The target was the S-adenosylmethionine decarboxylase proenzyme from Candidatus Hadarchaeia: MFVMGIHVIAEFFGVEAGRISRVDTVQEILERVVLESGLHPVDSAFHQFEPHGVSGFFLLRESHLSVHTWPEHRYVALDIFSCGSEEPAFKALDLLIKGLQPKSVKKHVIWRGPLEKD

The starting binder was a nanobody of 115 residues: QVQLQESGGGLVQPGGSLRLSCAASGSTSSPVLMGWYRQPPGKQREWVATINVDGDPGYADSVKGRFAISRDNAKNTVYLQMNDLKPEDTAVYYCNAYYRGEESWGQGTQVTVSS

Backbone model:
Amino acid sequence: MFVMGIHVIAEFFGVEAGRISRVDTVQEILERVVLESGLHPVDSAFHQFEPHGVSGFFLLRESHLSVHTWPEHRYVALDIFSCGSEEPAFKALDLLIKGLQPKSVKKHVIWRGPLEKD
Amino acid sequence: QVQLQESGGGLVQPGGSLRLSCAASGSTSSPVLMGWYRQPPGKQREWVATINVDGDPGYADSVKGRFAISRDNAKNTVYLQMNDLKPEDTAVYYCNAYYRGEESWGQGTQVTVSS
């Protein structure tokens, strides 16, 4: 397969508000996800919205992982961009599902690269 | 690809109990999240309960205190103990699992609560 990267975009529905309200909680989950998925962090930034809600981002050697939470809707929008093999991106998605325990997930996978297959 | 096989459905009187089982195959490690959804007659499928690979459960409000979800990671099997069953629990119950970002569904098992 001639692919430069994989971009996993996901909607998590029905996530308990307490898991996604505060930076401390979200950051702890994401740090474990990055570590256990085999992705390699370069930097990160997290923003606390008031009264609740988080935007978080990891810059990775493989590109990035980001989340945006709406506790009032029990909802998380997330994306994982990983260059090279797909395994770390799917592992990271699984670990996010484990940690956030959504009631349902909608996933989109986009294969990225400068060459199209004939 | 994970394959899911439900069992344990049937006809039961109000106030009775049933235990549903769902075995996952086709993966070498445990699915990170497994659960049960149900489709009542004439209605859309709805969430009932989920449990992650660490054993942390979640329940719909309508079943809290009456249903208990558990899993056996060695067997890749999830269970739903349904107690104090009510006519509104009548539905086709579907097993669901997440593995490597892929969602899998079982064929469904009918639960009917009627006198």

The site ran from a target helix bearing Asp94, Ile97 and Lys98, through a loop at Gln101, into a strand bearing Lys103, Val105 and Lys107. The binder's CDR1 rested on the helix and loop, CDR2 gathered around target Lys98, the framework met target Lys103, and CDR3 spanned helix and strand. Numbering is sequential along each chain and follows no antibody scheme. All structures and binding outcomes here were predicted computationally, and none was measured.

The first step, L33F+D54Y, was predicted to hurt binding badly. Binder Leu33 had rested against target Ile97 and Gln101, while binder Asp54 paired with target Lys98. The variant could not be placed reliably, and either the added bulk or the lost charge may have been responsible.

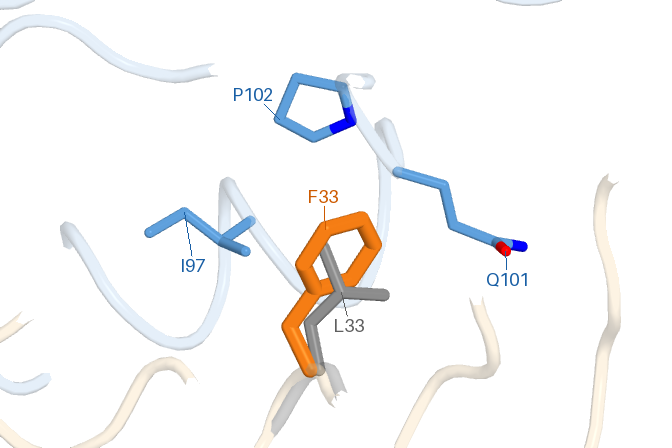
L33F laid onto the earlier pose, with the old side chain gray, the new one orange, and target Ile97, Gln101 and Pro102 blue. Dashes in these pictures mark polar contacts in a single prediction; only those that persist from model to model count as bonds in the text.

When V32H+N52Y was introduced, the modelled complex was far weaker. Binder Val32 had sat on target Asp94 and Ile97, and binder Asn52 had hydrogen-bonded to the backbone of target Lys98. No dependable pose emerged, perhaps because rings fitted poorly so close to the helix.

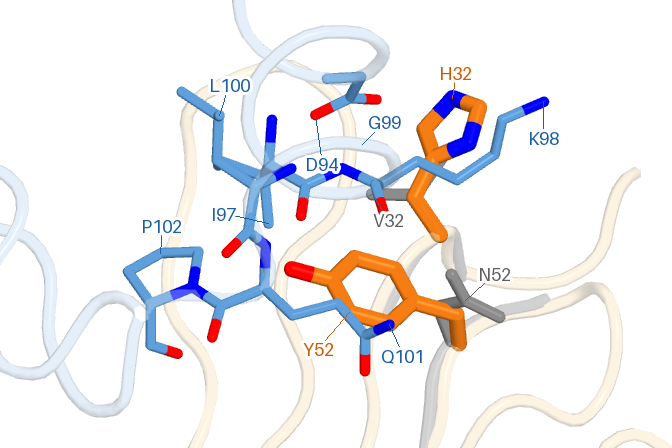
V32H+N52Y laid onto the earlier pose, near target Asp94, Ile97, Lys98 and Gln101.

The binder with N52D+G101W was expected to bind much less avidly than the working design, still the starting sequence. Aspartate lacks the hydrogen-bond donor of asparagine's amide, and tryptophan added bulk where the backbone of binder Gly101 bonded to target Asp94 and Lys107. Either could explain why the pose became uncertain.

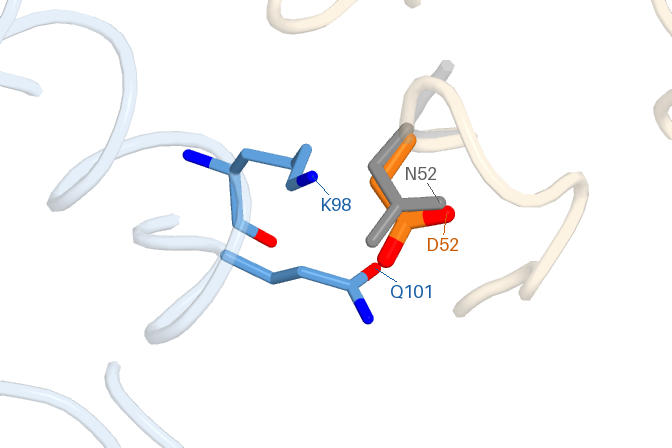
N52D laid onto the earlier pose, beside target Lys98 and Gln101.

Following L33V+N52T, predicted binding was sharply reduced. Binder Leu33 and Asn52 had both leaned on target Gln101, as well as on Ile97 and Lys98 respectively. Shorter, beta-branched side chains may have fallen short of these partners, though there was no trustworthy pose to check.

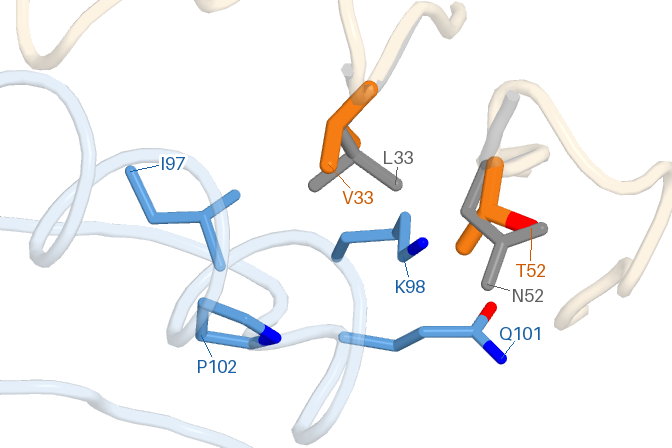
L33V+N52T laid onto the earlier pose, with target Ile97, Lys98, Gln101 and Pro102.

Against the working design, E102K was predicted to leave a far poorer binder. Binder Glu102 had formed a salt bridge with target Lys107, and this swap alone unsettled the whole pose. The likely reason was that an attraction had become a repulsion between two lysines.

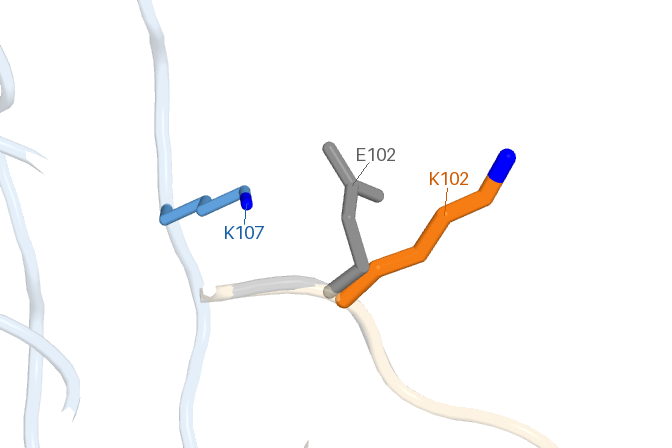
E102K beside target Lys107.

The P57Y+Y98T variant was dropped, with much worse computed binding. Binder Pro57 had only grazed target Gln101, but binder Tyr98 had covered target Ile97 and Val105 and bonded to the Val105 backbone. Removing that ring seemed the likelier reason no clear pose remained, though the swaps were not separated.

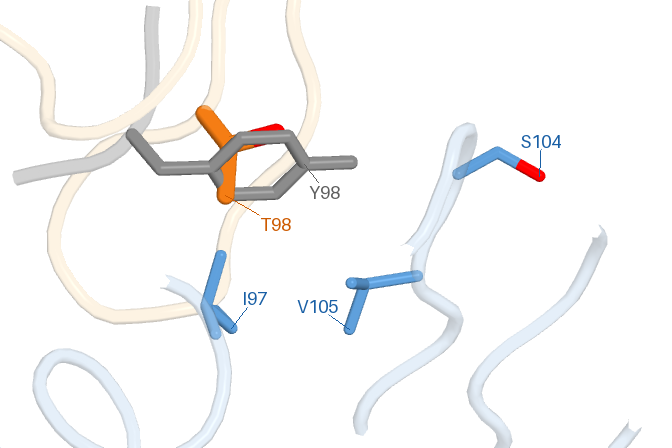
Y98T with target Ile97, Ser104 and Val105.

The V32R+Y98V change hurt predicted binding severely. It put a long, charged side chain where binder Val32 had fitted against the target helix, and took the ring of binder Tyr98 off target Ile97 and Val105. The placement was unreliable, plausibly because hydrophobic packing had been disturbed at one or both positions.

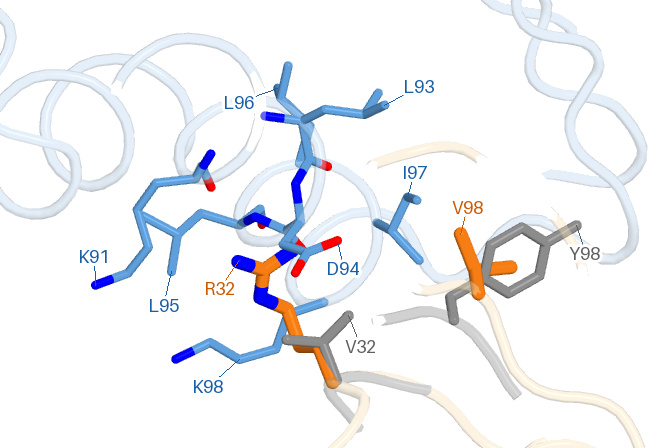
V32R+Y98V laid onto the earlier pose, with target residues including Asp94, Ile97 and Lys98.

With D56H+G101W, the computed complex was much weaker. Binder Asp56 had scarcely reached target Gln101, whereas binder Gly101 lay close enough for backbone bonds to target Asp94 and Lys107. Both variants carrying Trp101 lacked a convincing pose, which suggested, without isolating the cause, too little room there for an indole.

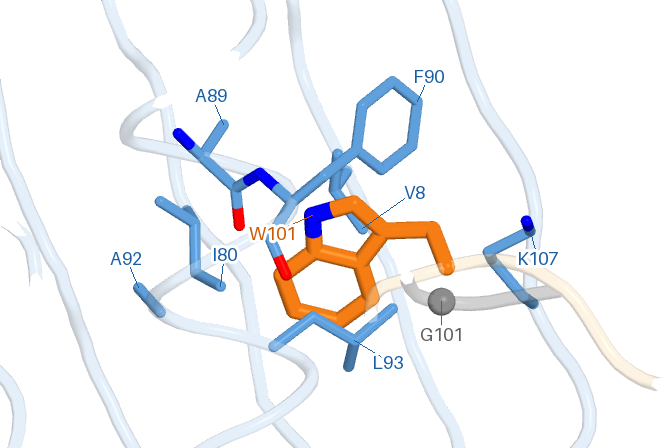
G101W laid onto the earlier pose, with target residues including Phe90, Leu93 and Lys107.

The binder with D56E+Y98W was expected to bind more avidly, and became the working design. Binder Trp98 still covered target Ile97 and Val105, although tyrosine's hydrogen bond was gone, and the backbone of binder Glu56 now bonded to target Gln101. The broader ring may have suited this hydrophobic patch, but either swap could have supplied the gain.

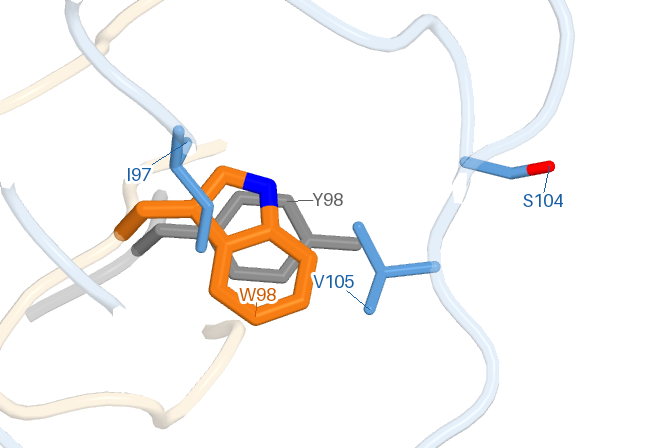
Y98W with target Ile97, Ser104 and Val105.

Following G101A, modelled binding was greatly enhanced, and the swap was carried forward. Binder Ala101 kept the backbone bonds to target Asp94 and Lys107 and added a contact with target Phe90. Its methyl group probably filled a small hydrophobic gap, and may also have stiffened the loop, since alanine allows fewer backbone conformations than glycine.

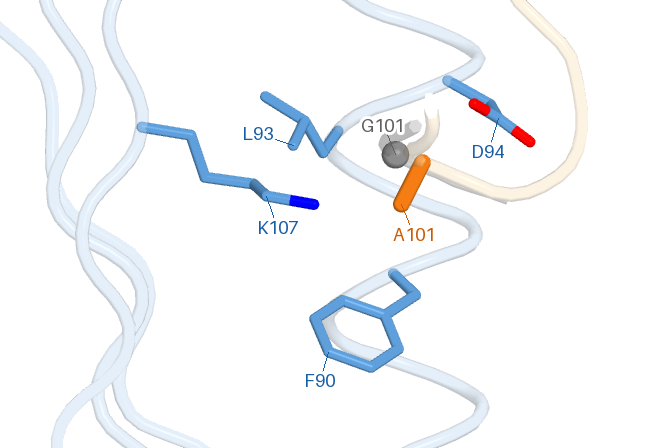
G101A among target Phe90, Leu93, Asp94 and Lys107.

Against this working design, L33G+A101N was predicted to make a much poorer binder. The nanobody took a different pose, in which its Gly33 had no lasting contact and its Asn101 bonded to target Arg19 instead of Asp94 and Lys107. Losing the nonpolar contacts of leucine and alanine may have let it shift.

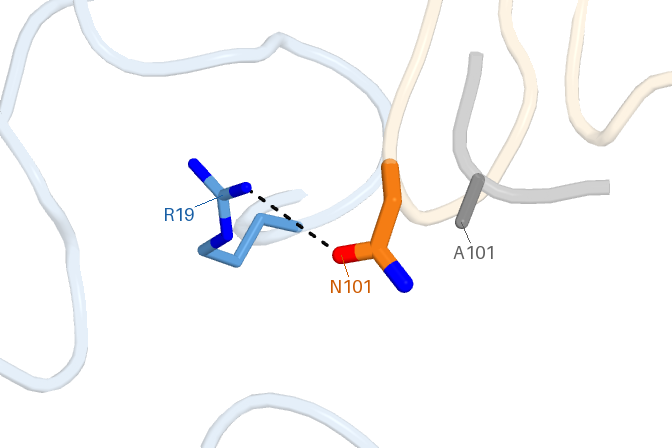
A101N near target Arg19, with the old binder laid onto the new pose.

The T50V variant was set aside, as its predicted binding was far worse. Binder residue 50 only brushed target Gln101, whether as threonine or valine. The swap merely traded a hydroxyl for a methyl, and the contacts did not explain so large a loss.

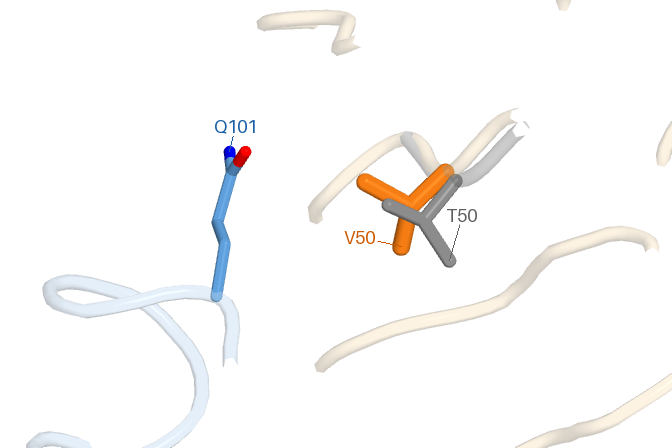
T50V beside target Gln101.

The G58D change was about neutral for computed binding and was not kept. Binder Gly58 had hardly met target Gln101, while Asp58 formed salt bridges with target Arg19 and Lys103. These brought no evident gain, perhaps because the cost of taking charged groups out of water offset the attraction.

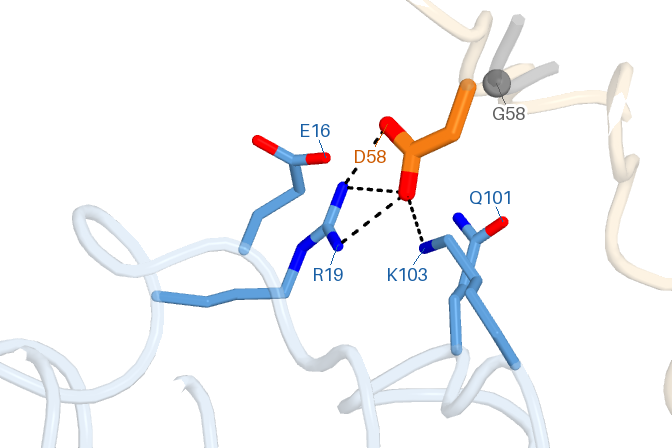
G58D with target Glu16, Arg19, Gln101 and Lys103.

When L33F+N52Q was introduced, the predicted complex was far weaker. Both swaps kept the general chemistry but enlarged binder side chains already in contact with target Ile97, Lys98 or Gln101. No secure pose was found, suggesting that size mattered in this corner.

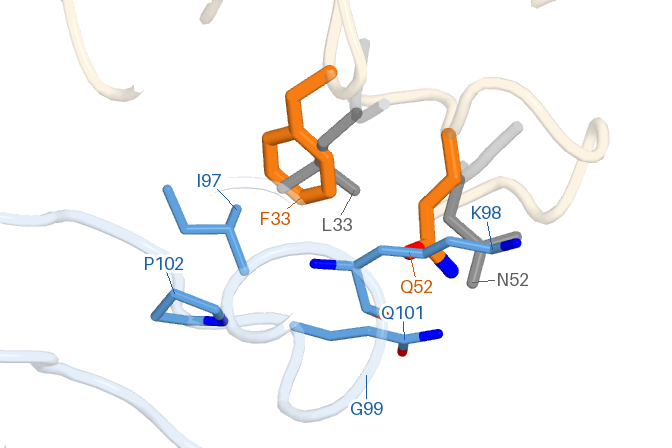
L33F+N52Q with target Ile97, Lys98, Gly99, Gln101 and Pro102.

The binder with L33Y was expected to bind far less avidly than the working design. Here the change at binder Leu33 stood alone, and it was enough to leave the pose in doubt. The space against target Ile97 and Gln101 apparently suited leucine's shape better than a long, flat ring.

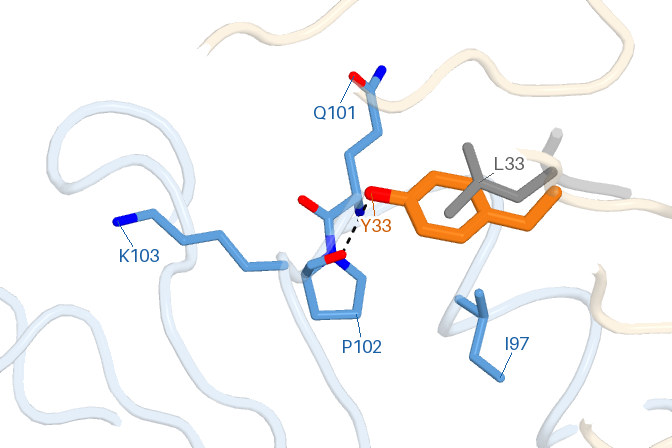
L33Y with target Ile97, Gln101, Pro102 and Lys103.

Following T50V+G58D, predicted binding was enhanced, and both swaps entered the working design. Where both positions had only skimmed target Gln101, binder Val50 and Asp58 now pressed against target Lys103, as did binder Tyr37. Asp58 also formed salt bridges with target Arg19 and Lys103 and bonded to Gln101, despite the like charge of target Glu16 nearby. Binder Asn52 gained a bond to target Gln101, while binder Asp54 lost its packing against target Lys98.

Alone, one swap had been very harmful and the other neutral, so the gain belonged to the pair. Possibly the aspartate held the lysine's charged tip so that valine could lie against its hydrocarbon stem.

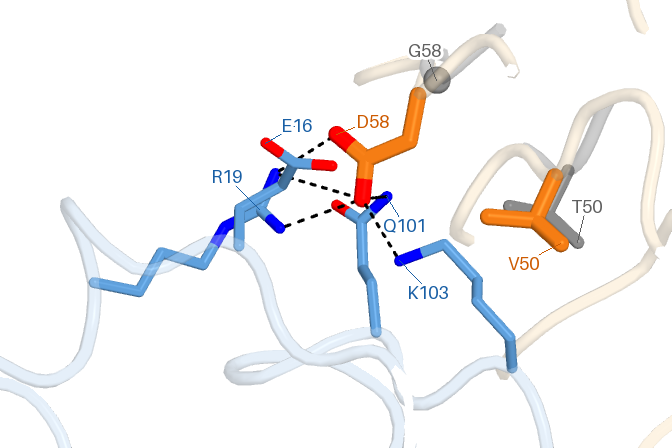
T50V+G58D with target Glu16, Arg19, Gln101 and Lys103.

Against that working design, D58E+Y99N was predicted to give a far poorer binder. Binder Asp58 had engaged target Arg19, Gln101 and Lys103, whereas binder Tyr99 made only glancing contact with target Asp94. The longer acid may have misaligned that network, or the tyrosine may have supported CDR3. With no reliable pose, the cause stayed open.

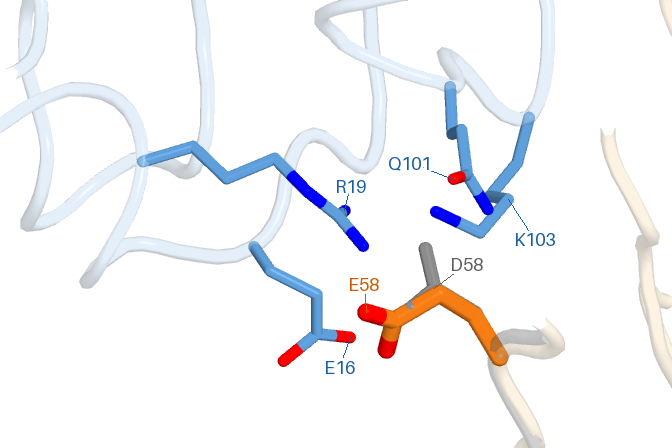
D58E laid onto the earlier pose, with target Glu16, Arg19, Gln101 and Lys103.

The L33N+V53Y variant was discarded for much worse modelled binding. Binder Asn33 still touched target Ile97 and bonded to its backbone but lost target Gln101, and binder Tyr53 hardly reached target Lys98, where valine had packed. Binder Val32 also came off target Ile97, and binder Tyr37 and Val50 stopped packing against target Lys103. A new hydrogen bond apparently could not repay this wider loosening.

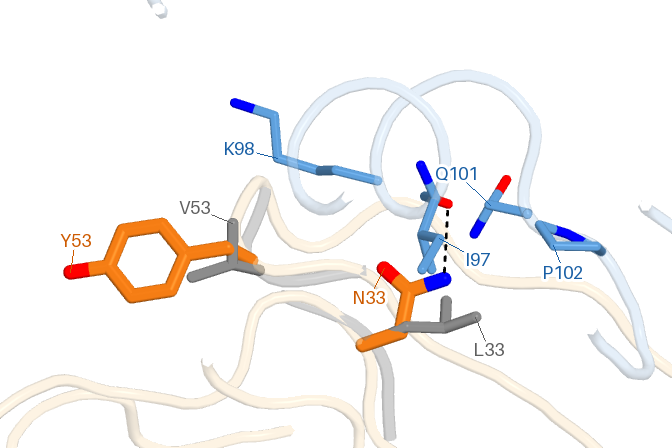
L33N+V53Y with target Ile97, Lys98, Gln101 and Pro102.

The best design overall carried T50V+D56E+G58D+Y98W+G101A, had a confidently modelled interface, and was predicted to bind far better than the start: QVQLQESGGGLVQPGGSLRLSCAASGSTSSPVLMGWYRQPPGKQREWVAVINVDGEPDYADSVKGRFAISRDNAKNTVYLQMNDLKPEDTAVYYCNAWYRAEESWGQGTQVTVSS

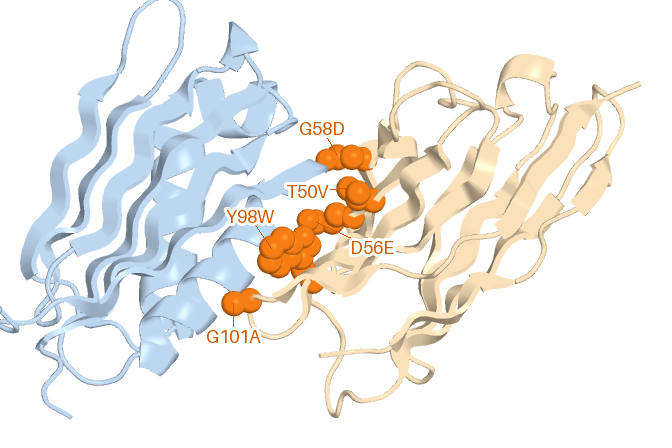
The final complex, with the target pale blue, the binder pale orange, and side chains that differ from the start as orange spheres.

For this target, the predictions favored closely fitted nonpolar side chains around Ile97. On the binder, that meant Val32, Leu33 and a large aromatic at 98, with Trp98 reaching across to target Val105. Position 101 did best with alanine, which touched target Phe90 while preserving the backbone bonds to target Asp94 and Lys107.

Around that core, they favored acids facing the target's basic residues: binder Asp54 at Lys98, Glu102 at Lys107, and Asp58 at Arg19 and Lys103. Asp58 helped only alongside Val50, which joined framework Tyr37 and Trp47 around target Lys103. Binder Asn52 supplied hydrogen bonds to the target's Lys98 backbone and to Gln101, which also bonded to the backbone of binder Glu56.

The predictions argued most directly against lysine at binder position 102, tyrosine at 33, and Val50 without Asp58. Other replacements of Leu33, changes to Val32 or Asn52, small residues at 98 and residues larger than alanine at 101 also fared badly, although each was tried only alongside another swap.